# A nanobody at the helix and strand edge of a PAS domain

A site made of a helix beside a β-strand poses two chemical problems. The strand offers backbone groups that need precisely placed hydrogen-bond partners, while the helix mixes nonpolar and charged side chains. Here the site belongs to a PAS domain-containing protein from Oscillatoriales, and the binder is a nanobody of 119 residues. All structures and outcomes below are model predictions, and none comes from an experiment.

Target sequence: MYPSYIAGTDQLYPDDNLPLERAWRGESVVVDDIEVHQPDRIIPVEARARPIHDAHGNITFAITTFQDINERQKAEA

Starting nanobody: QVQLAETGGGLVQPGGARTLSCAASESSIIYYNMGWYRQAPGKPRELVAEISIGGKAKYGDSLKGRFTISRDNAANTVNLQMNNLAPEDTALYYCNAIRYLGNALRGYWGQGTQVTVSS

Predicted complex (target, then binder):
């Protein structure tokens, strides 16, 4: 497991603001302000997270995915 | 998998106290972050208290030390001590268990126990 940081900084991403935690609270989010720090490189990611509700409207799952966006960011510059 | 049953609800006078209990079965609570949520009619369900696997507690913003969550892994129970109850604490109180699965989490809910604070 690799630590996540606020993009462009040396600050760890706040636990309460992690996409998975937001999804558990009911948000569907797409964010790109996360960098994953691996031993040899820093990876900018797009994180997507969403809750899954049961038939009564209760959240019973939350899931997040990460996409490496280094190439996308170069193209957008 | 884990099944949760809440008890301890009922009618309470303003200023009163009550302890809710959540009994878990089909799995040990040692694998879960445990919590209590509440829902008043017409309102969204809100966090009351959460206690991690390691025993660290976290509380909803408006509760200001009136409520205390505890876990008893040996008894497989989680308790919520509620003090100085007021009419705004009237709600259906749910026990919950959360397990992290890498990039996901899974939550389980009890059926709830009603706490009613008379006006």
């Amino acid at each position: 497991m690799y630590p996540s940081y606020i993009a462009g900084t040396d600050q760890l991403y706040p636990d309460d603001n992690l996409p998975l935690e937001r999804a558990w609270r009911g948000e569907s989010v797409v964010v790109d302000d996360i960098e994953v720090h691996q031993p040899d490189r820093i990876i900018p990611v797009e994180a997507r997270a969403r809750p899954i509700h049961d038939a009564h409207g209760n959240i019973t799952f939350a899931i997040t995915t990460f996409q490496d966006i280094n190439e996308r960011q170069k193209a957008e510059a | 998998q884990v099944q949760l049953a809440e008890t301890g609800g009922g009618l309470v006078q303003p200023g009163g106290a009550r302890t809710l209990s959540c009994a878990a079965s089909e799995s040990s609570i040692i694998y879960y972050n445990m919590g209590w949520y509440r829902q008043a009619p017409g309102k969204p369900r809100e966090l009351v208290a959460e206690i991690s696997i390691g025993g660290k507690a976290k509380y909803g913003d408006s509760l200001k030390g009136r409520f205390t969550i505890s876990r008893d892994n040996a008894a497989n129970t989680v308790n919520l001590q509620m003090n100085n109850l007021a009419p705004e604490d009237t709600a259906l109180y749910y026990c919950n268990a959360i397990r992290y699965l890498g990039n996901a989490l899974r939550g389980y809910w009890g059926q709830g126990t009603q706490v009613t604070v008379s006006s």

Numbering runs sequentially along each chain and follows no antibody scheme. The target presents Leu20, Glu21 and Trp24 on its helical face, and Asn58 to Thr64 along the strand. In the starting complex, the binder's CDR3 loop pairs its backbone with that strand and extends side chains toward the helix, with framework residues contacting the target alongside it. Each step makes one or two replacements in the reference, the best design so far.

## CDR3 and the helical face

Step 1 changes the binder's isoleucine 53 to threonine and isoleucine 98 to arginine, for a large predicted gain. Position 53, in CDR2, has no lasting target contact with either residue. In CDR3, Ile98 rests against target Trp24; Arg98 keeps that contact and adds a salt bridge to target Glu21, while framework Trp109 now packs against target Asn58. Arginine's long stem and charged tip suit an aromatic ring beside an acid, which makes it the likelier contributor, although it is not tested alone. Both replacements enter the reference.

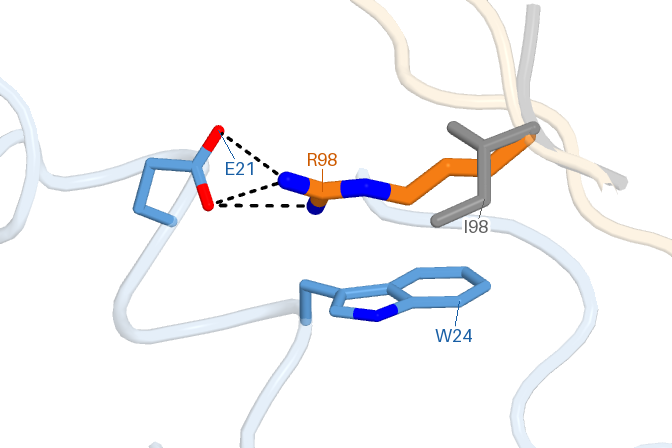
Isoleucine 98 to arginine beside target Glu21 and Trp24, with the old side chain in gray, the new one in orange and target residues in blue. Throughout, dashed lines are the polar contacts of just the one model drawn; some don't hold up in repeat predictions, and the text doesn't count them.

Step 2, leucine 105 to valine in CDR3, outperforms the reference in silico and is carried forward. Valine retains leucine's packing on target Leu20 and Trp24 and its backbone hydrogen bond to target Ala62. It also packs against Ala62, and binder Ala104 gains contact with target Phe61. A β-branched side chain tends to favor an extended backbone, which may help this segment pair with the strand.

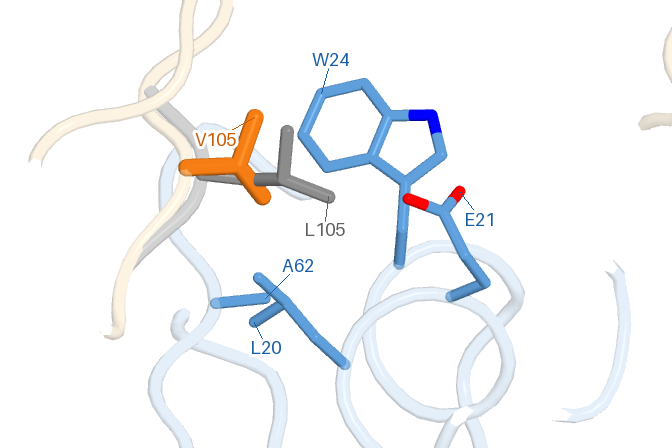
Leucine 105 to valine among target Leu20, Glu21, Trp24 and Ala62.

Step 3 combines arginine 98 to leucine with glycine 102 to alanine, and the calculation strongly disfavors it. Leu98 still lies on target Trp24 but cannot form the salt bridge. Position 102 only grazes target Met1, before and after. Binder Tyr100 gains packing on target Glu21, while binder Asn103 loses a hydrogen bond to the backbone of target Thr64. The missing charge pair is a plausible cause.

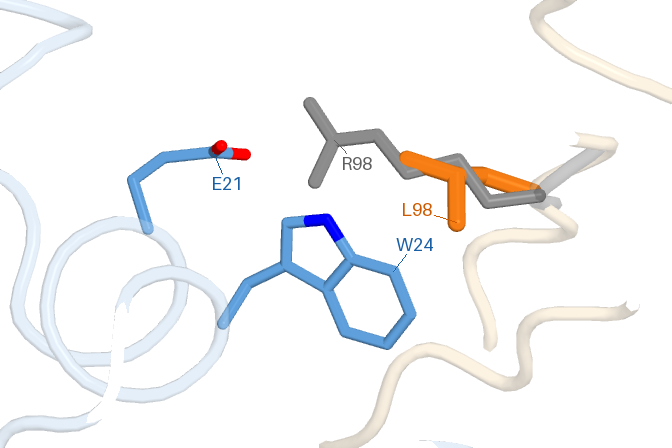
Arginine 98 to leucine near target Glu21 and Trp24.

In step 4, arginine 98 to glutamine and glycine 102 to serine bring a large predicted loss. No reliable binding arrangement emerges, so the new contacts are unknown. Glutamine can donate hydrogen bonds but lacks arginine's reach and charge, and may therefore be a poor partner for target Glu21. An effect of the serine cannot be excluded.

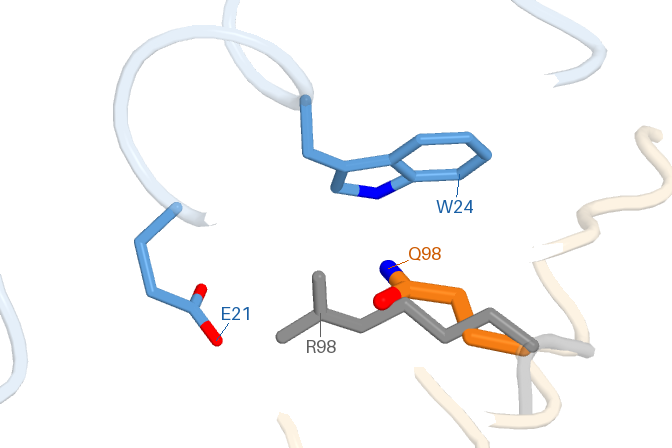
Arginine 98 to glutamine, shown with target Glu21 and Trp24.

Step 5, arginine 98 to isoleucine with tyrosine 100 to leucine, is expected to hurt severely. The model cannot place this variant with confidence. In the reference, Tyr100 packs on target Leu20 and hydrogen-bonds to target Glu21, so the two replacements remove both of that acid's polar partners. This may explain why the variant lacks a clear pose when the starting design, with Ile98 and Tyr100, has one.

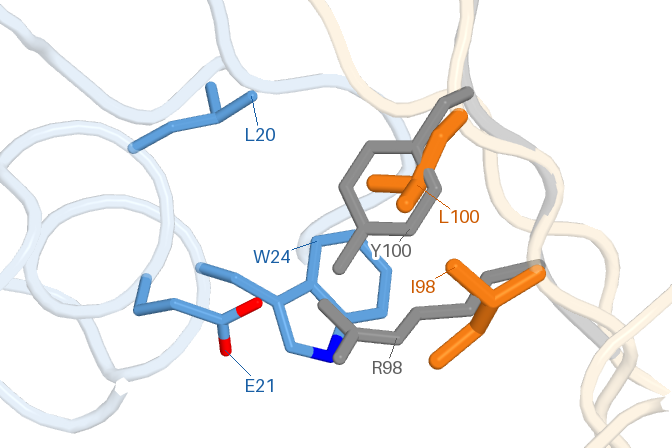
Arginine 98 to isoleucine and tyrosine 100 to leucine, with target Leu20, Glu21 and Trp24.

## The strand edge and neighboring loop positions

Step 6 pairs leucine 101 to valine with glycine 107 to proline, and underperforms by a wide margin in silico. Neither residue at 101 makes a steady target contact. Gly107 forms a backbone hydrogen bond with target Thr60, whereas proline, which has no amide hydrogen, loses it and packs on target Trp24 and Phe61. Elsewhere, binder Tyr37 gains packing on Trp24, but hydrogen bonds from binder Arg45 and Asn103 disappear. Like charges also approach each other: binder Glu50 nears target Glu21, and binder Lys58 nears target Arg25. The added packing apparently does not compensate for these disturbances.

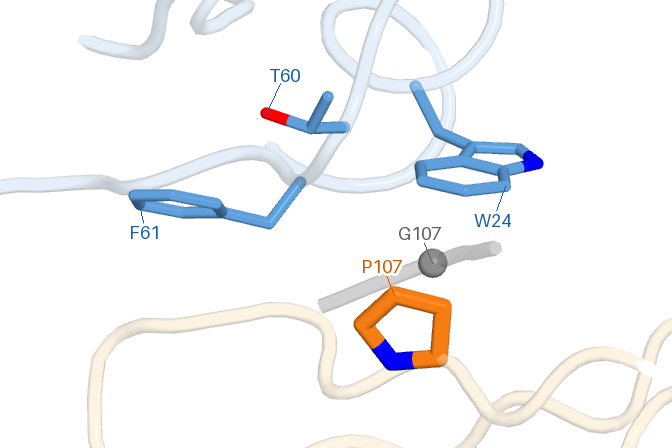
Glycine 107 to proline beside target Trp24, Thr60 and Phe61.

Step 7 changes only glycine 107 to lysine, and the result is a large predicted loss. The complex has no dependable pose. Lysine retains an amide hydrogen, so proline's particular defect cannot be the whole explanation at this position. More likely, pairing with target Thr60 leaves little room for a side chain or needs glycine's backbone freedom.

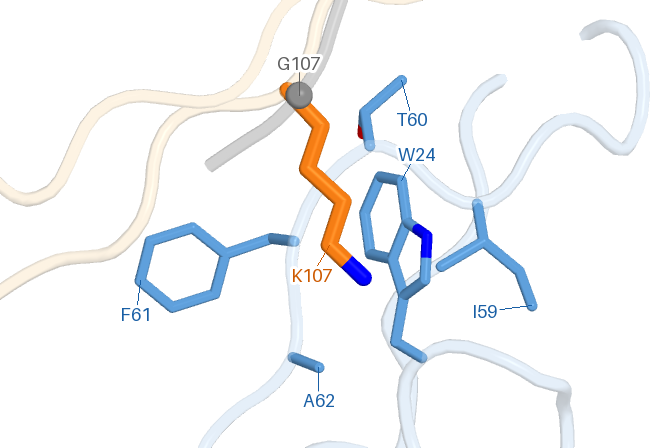
Glycine 107 to lysine, laid onto the earlier pose among target Trp24, Ile59, Thr60, Phe61 and Ala62.

Step 8, arginine 106 to lysine, leaves the prediction essentially unchanged. Both long, positive side chains lie against target Phe61, suggesting that arginine's guanidinium group is dispensable here. The reference keeps Arg106.

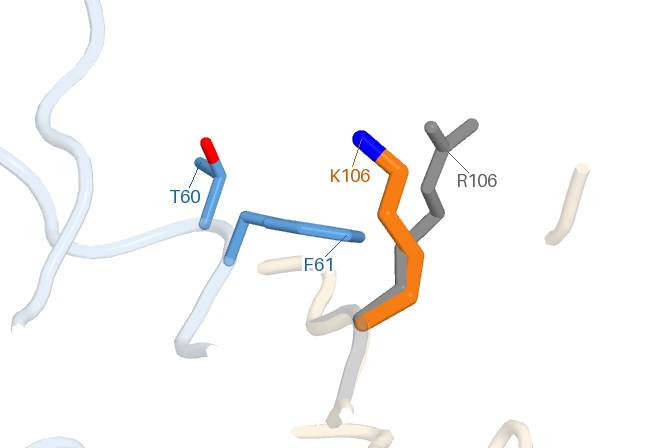
Arginine 106 to lysine near target Thr60 and Phe61.

In step 9, tyrosine 100 to tryptophan and glycine 107 to asparagine are heavily disfavored by the calculation. The binder's placement becomes uncertain. Tryptophan removes the hydroxyl available to target Glu21, and asparagine adds a side chain opposite target Thr60. Since a replacement at 107 can be so damaging alone, this step says little about tryptophan at 100.

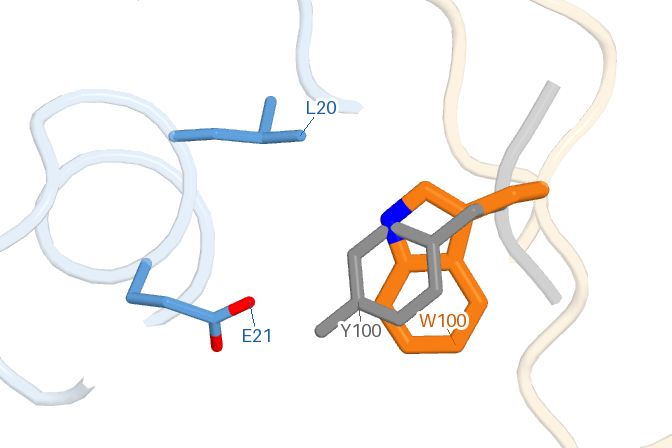
Tyrosine 100 to tryptophan, laid onto the earlier pose beside target Leu20 and Glu21.

Step 10 introduces tyrosine 100 to histidine and arginine 106 to tryptophan, which together are expected to hurt. His100 preserves the hydrogen bond to target Glu21, but its smaller ring no longer packs on target Leu20. Trp106 keeps the contact with target Phe61 while giving up a positive charge. Either change could account for the decline.

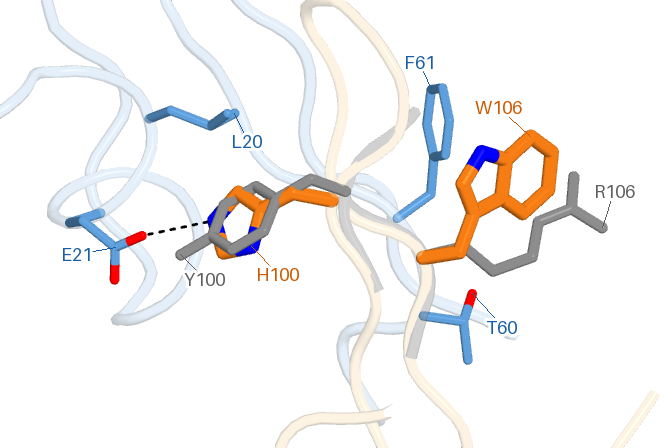
Tyrosine 100 to histidine and arginine 106 to tryptophan, with target Leu20, Glu21, Thr60 and Phe61.

Step 11, arginine 98 to glutamate with leucine 101 to threonine, produces a steep predicted loss. No convincing complex is found. Leu101 has no stable target contact to lose, whereas Glu98 would put a negative charge where arginine pairs with target Glu21. Repulsion between the two acids is the natural inference.

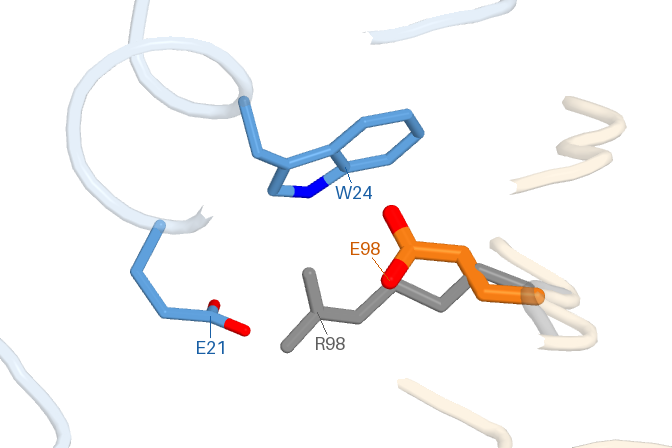
Arginine 98 to glutamate, laid onto the earlier pose near target Glu21 and Trp24.

Step 12 makes arginine 106 to glutamate and glycine 107 to glutamate, and falls far below the reference in silico. The model settles on no trustworthy arrangement. The charge beside target Phe61 is reversed and the glycine facing target Thr60 is gone. Losing the glycine could suffice, so the cost of the charge reversal remains unknown.

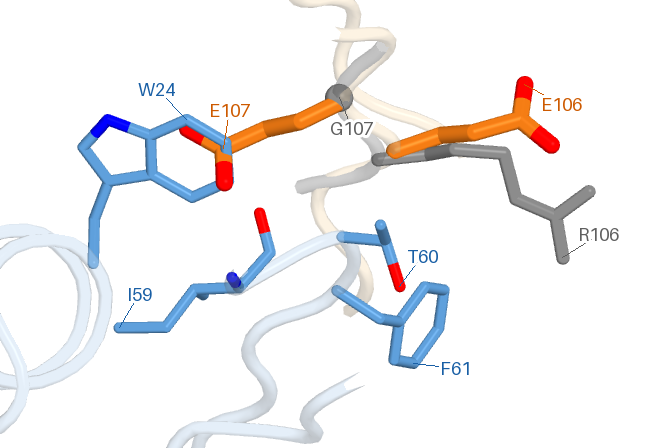
Arginine 106 to glutamate and glycine 107 to glutamate, laid onto the earlier pose with target Trp24, Ile59, Thr60 and Phe61.

## Where helix and strand meet

Step 13, alanine 57 to leucine with valine 105 to isoleucine, is favored by the calculation. Position 57, in CDR2, stays without a steady target contact. Ile105 keeps the packing on target Leu20 and Trp24 and the backbone bond to target Ala62, though it no longer packs on Ala62. Binder Asn96 gains contact with Trp24, and binder Ala104 loses contact with target Phe61. Isoleucine combines valine's branching with leucine's size and may fit better, but the contacts do not clearly explain the gain or assign it to either replacement. Both join the reference.

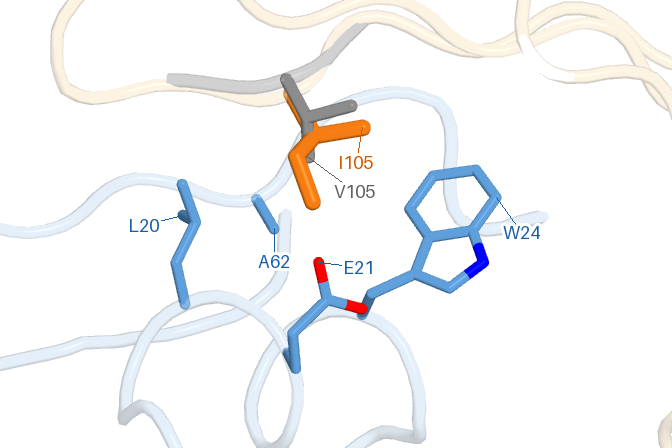
Valine 105 to isoleucine among target Leu20, Glu21, Trp24 and Ala62.

In step 14, arginine 106 to alanine and glycine 107 to aspartate are expected to hurt greatly. The pose cannot be established. Alanine offers little surface to target Phe61, and aspartate would place a charged side chain at the backbone pairing with target Thr60, in keeping with the other losses at 107.

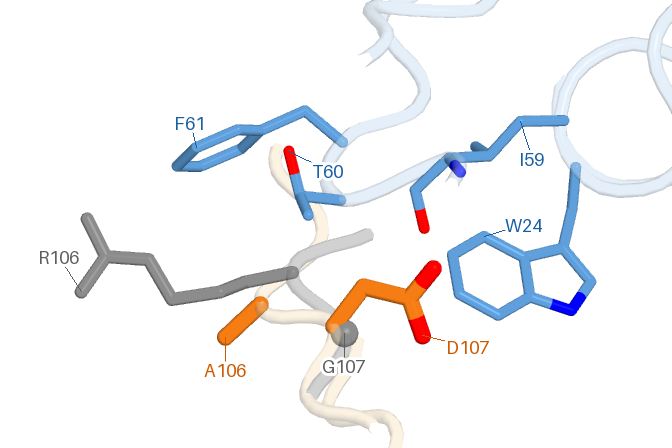
Arginine 106 to alanine and glycine 107 to aspartate, laid onto the earlier pose with target Trp24, Ile59, Thr60 and Phe61.

Step 15 combines arginine 98 to isoleucine with arginine 106 to leucine, giving a predicted loss. The binder adopts a different pose. Ile98 has neither the salt bridge nor the Trp24 contact and merely brushes target Leu20, while Leu106 packs on target Ile63 as well as Phe61. Broader contact with the strand seems not to offset what is lost at the helix.

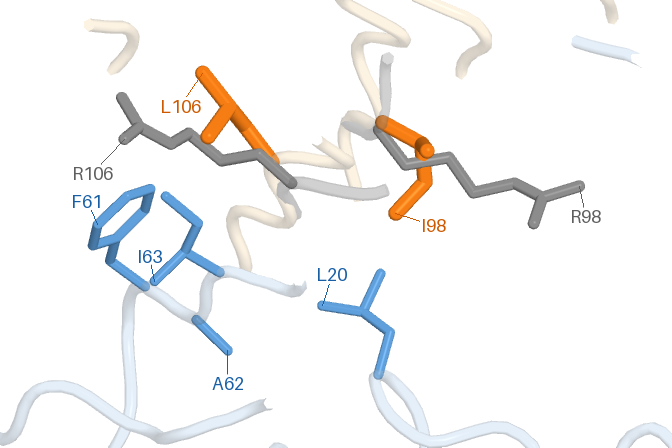
Arginine 98 to isoleucine and arginine 106 to leucine near target Leu20, Phe61, Ala62 and Ile63, with the old binder laid onto the new pose.

Step 16, arginine 98 to isoleucine with arginine 106 to methionine, also underperforms in silico. The pose again differs from the reference, with Met106 against target Phe61 and Ile63 and Ile98 scarcely reaching target Leu20. The resemblance to step 15 points toward the shared loss of Arg98, although both variants also remove the charge at 106.

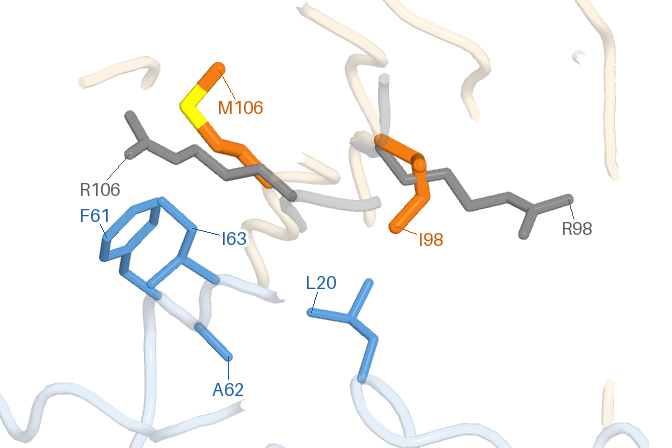
Arginine 98 to isoleucine and arginine 106 to methionine near target Leu20, Phe61, Ala62 and Ile63, with the old binder laid onto the new pose.

Step 17 changes asparagine 96 to lysine and alanine 104 to aspartate, both in CDR3, for a large predicted loss. Lys96 still packs on target Trp24 and Asp104 on target Ile63, and Asp104 and binder Asn103 each gain a hydrogen bond to target Thr64. However, framework Tyr37 loses its hydrogen bond to Trp24, and Trp109 no longer packs on that ring. Lysine may crowd the tryptophan's surroundings, or aspartate may be costly to desolvate beside Ile63; the step does not separate these possibilities.

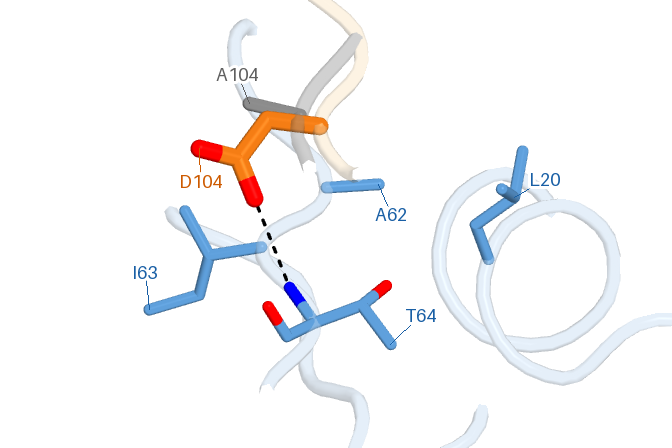
Alanine 104 to aspartate near target Leu20, Ala62, Ile63 and Thr64.

## What this target wants from a binder

The best design overall comes from step 13 and carries Thr53, Leu57, Arg98 and Ile105. It far outperforms the starting nanobody in silico, and its interface is predicted with confidence.

Final nanobody: QVQLAETGGGLVQPGGARTLSCAASESSIIYYNMGWYRQAPGKPRELVAEISTGGKLKYGDSLKGRFTISRDNAANTVNLQMNNLAPEDTALYYCNARRYLGNAIRGYWGQGTQVTVSS

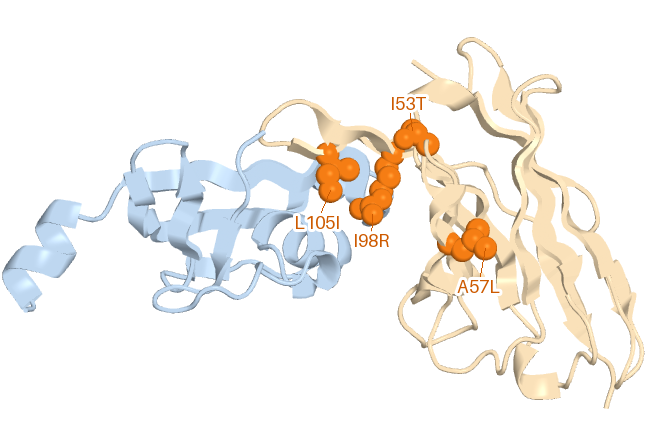
The final complex, with the target in pale blue, the binder in pale orange and side chains that differ from the start as orange spheres.

At the helix, the predictions favor a binder that surrounds target Trp24 and gives target Glu21 polar partners. Arginine at 98 does both, and tyrosine at 100 hydrogen-bonds to Glu21 while covering target Leu20. Position 105 does best with a β-branched hydrophobic residue against Leu20 and Trp24. Binder Tyr37, Asn96 and Trp109 complete the tryptophan's enclosure.

At the strand, the favored designs keep backbone hydrogen bonds from binder positions 103, 105 and 107 to target Thr64, Ala62 and Thr60. They have glycine at 107, alanine at 104 against target Ile63, and arginine or lysine at 106 over target Phe61.

The calculations argue most directly against a side chain at 107. They also disfavor neutral or acidic residues at 98 and the introduction of charges at 96 and 104 together, although that evidence comes from paired replacements. Extra packing or hydrogen bonds are not expected to help when they come at the expense of the Glu21 salt bridge, the strand pairing or the contacts around Trp24.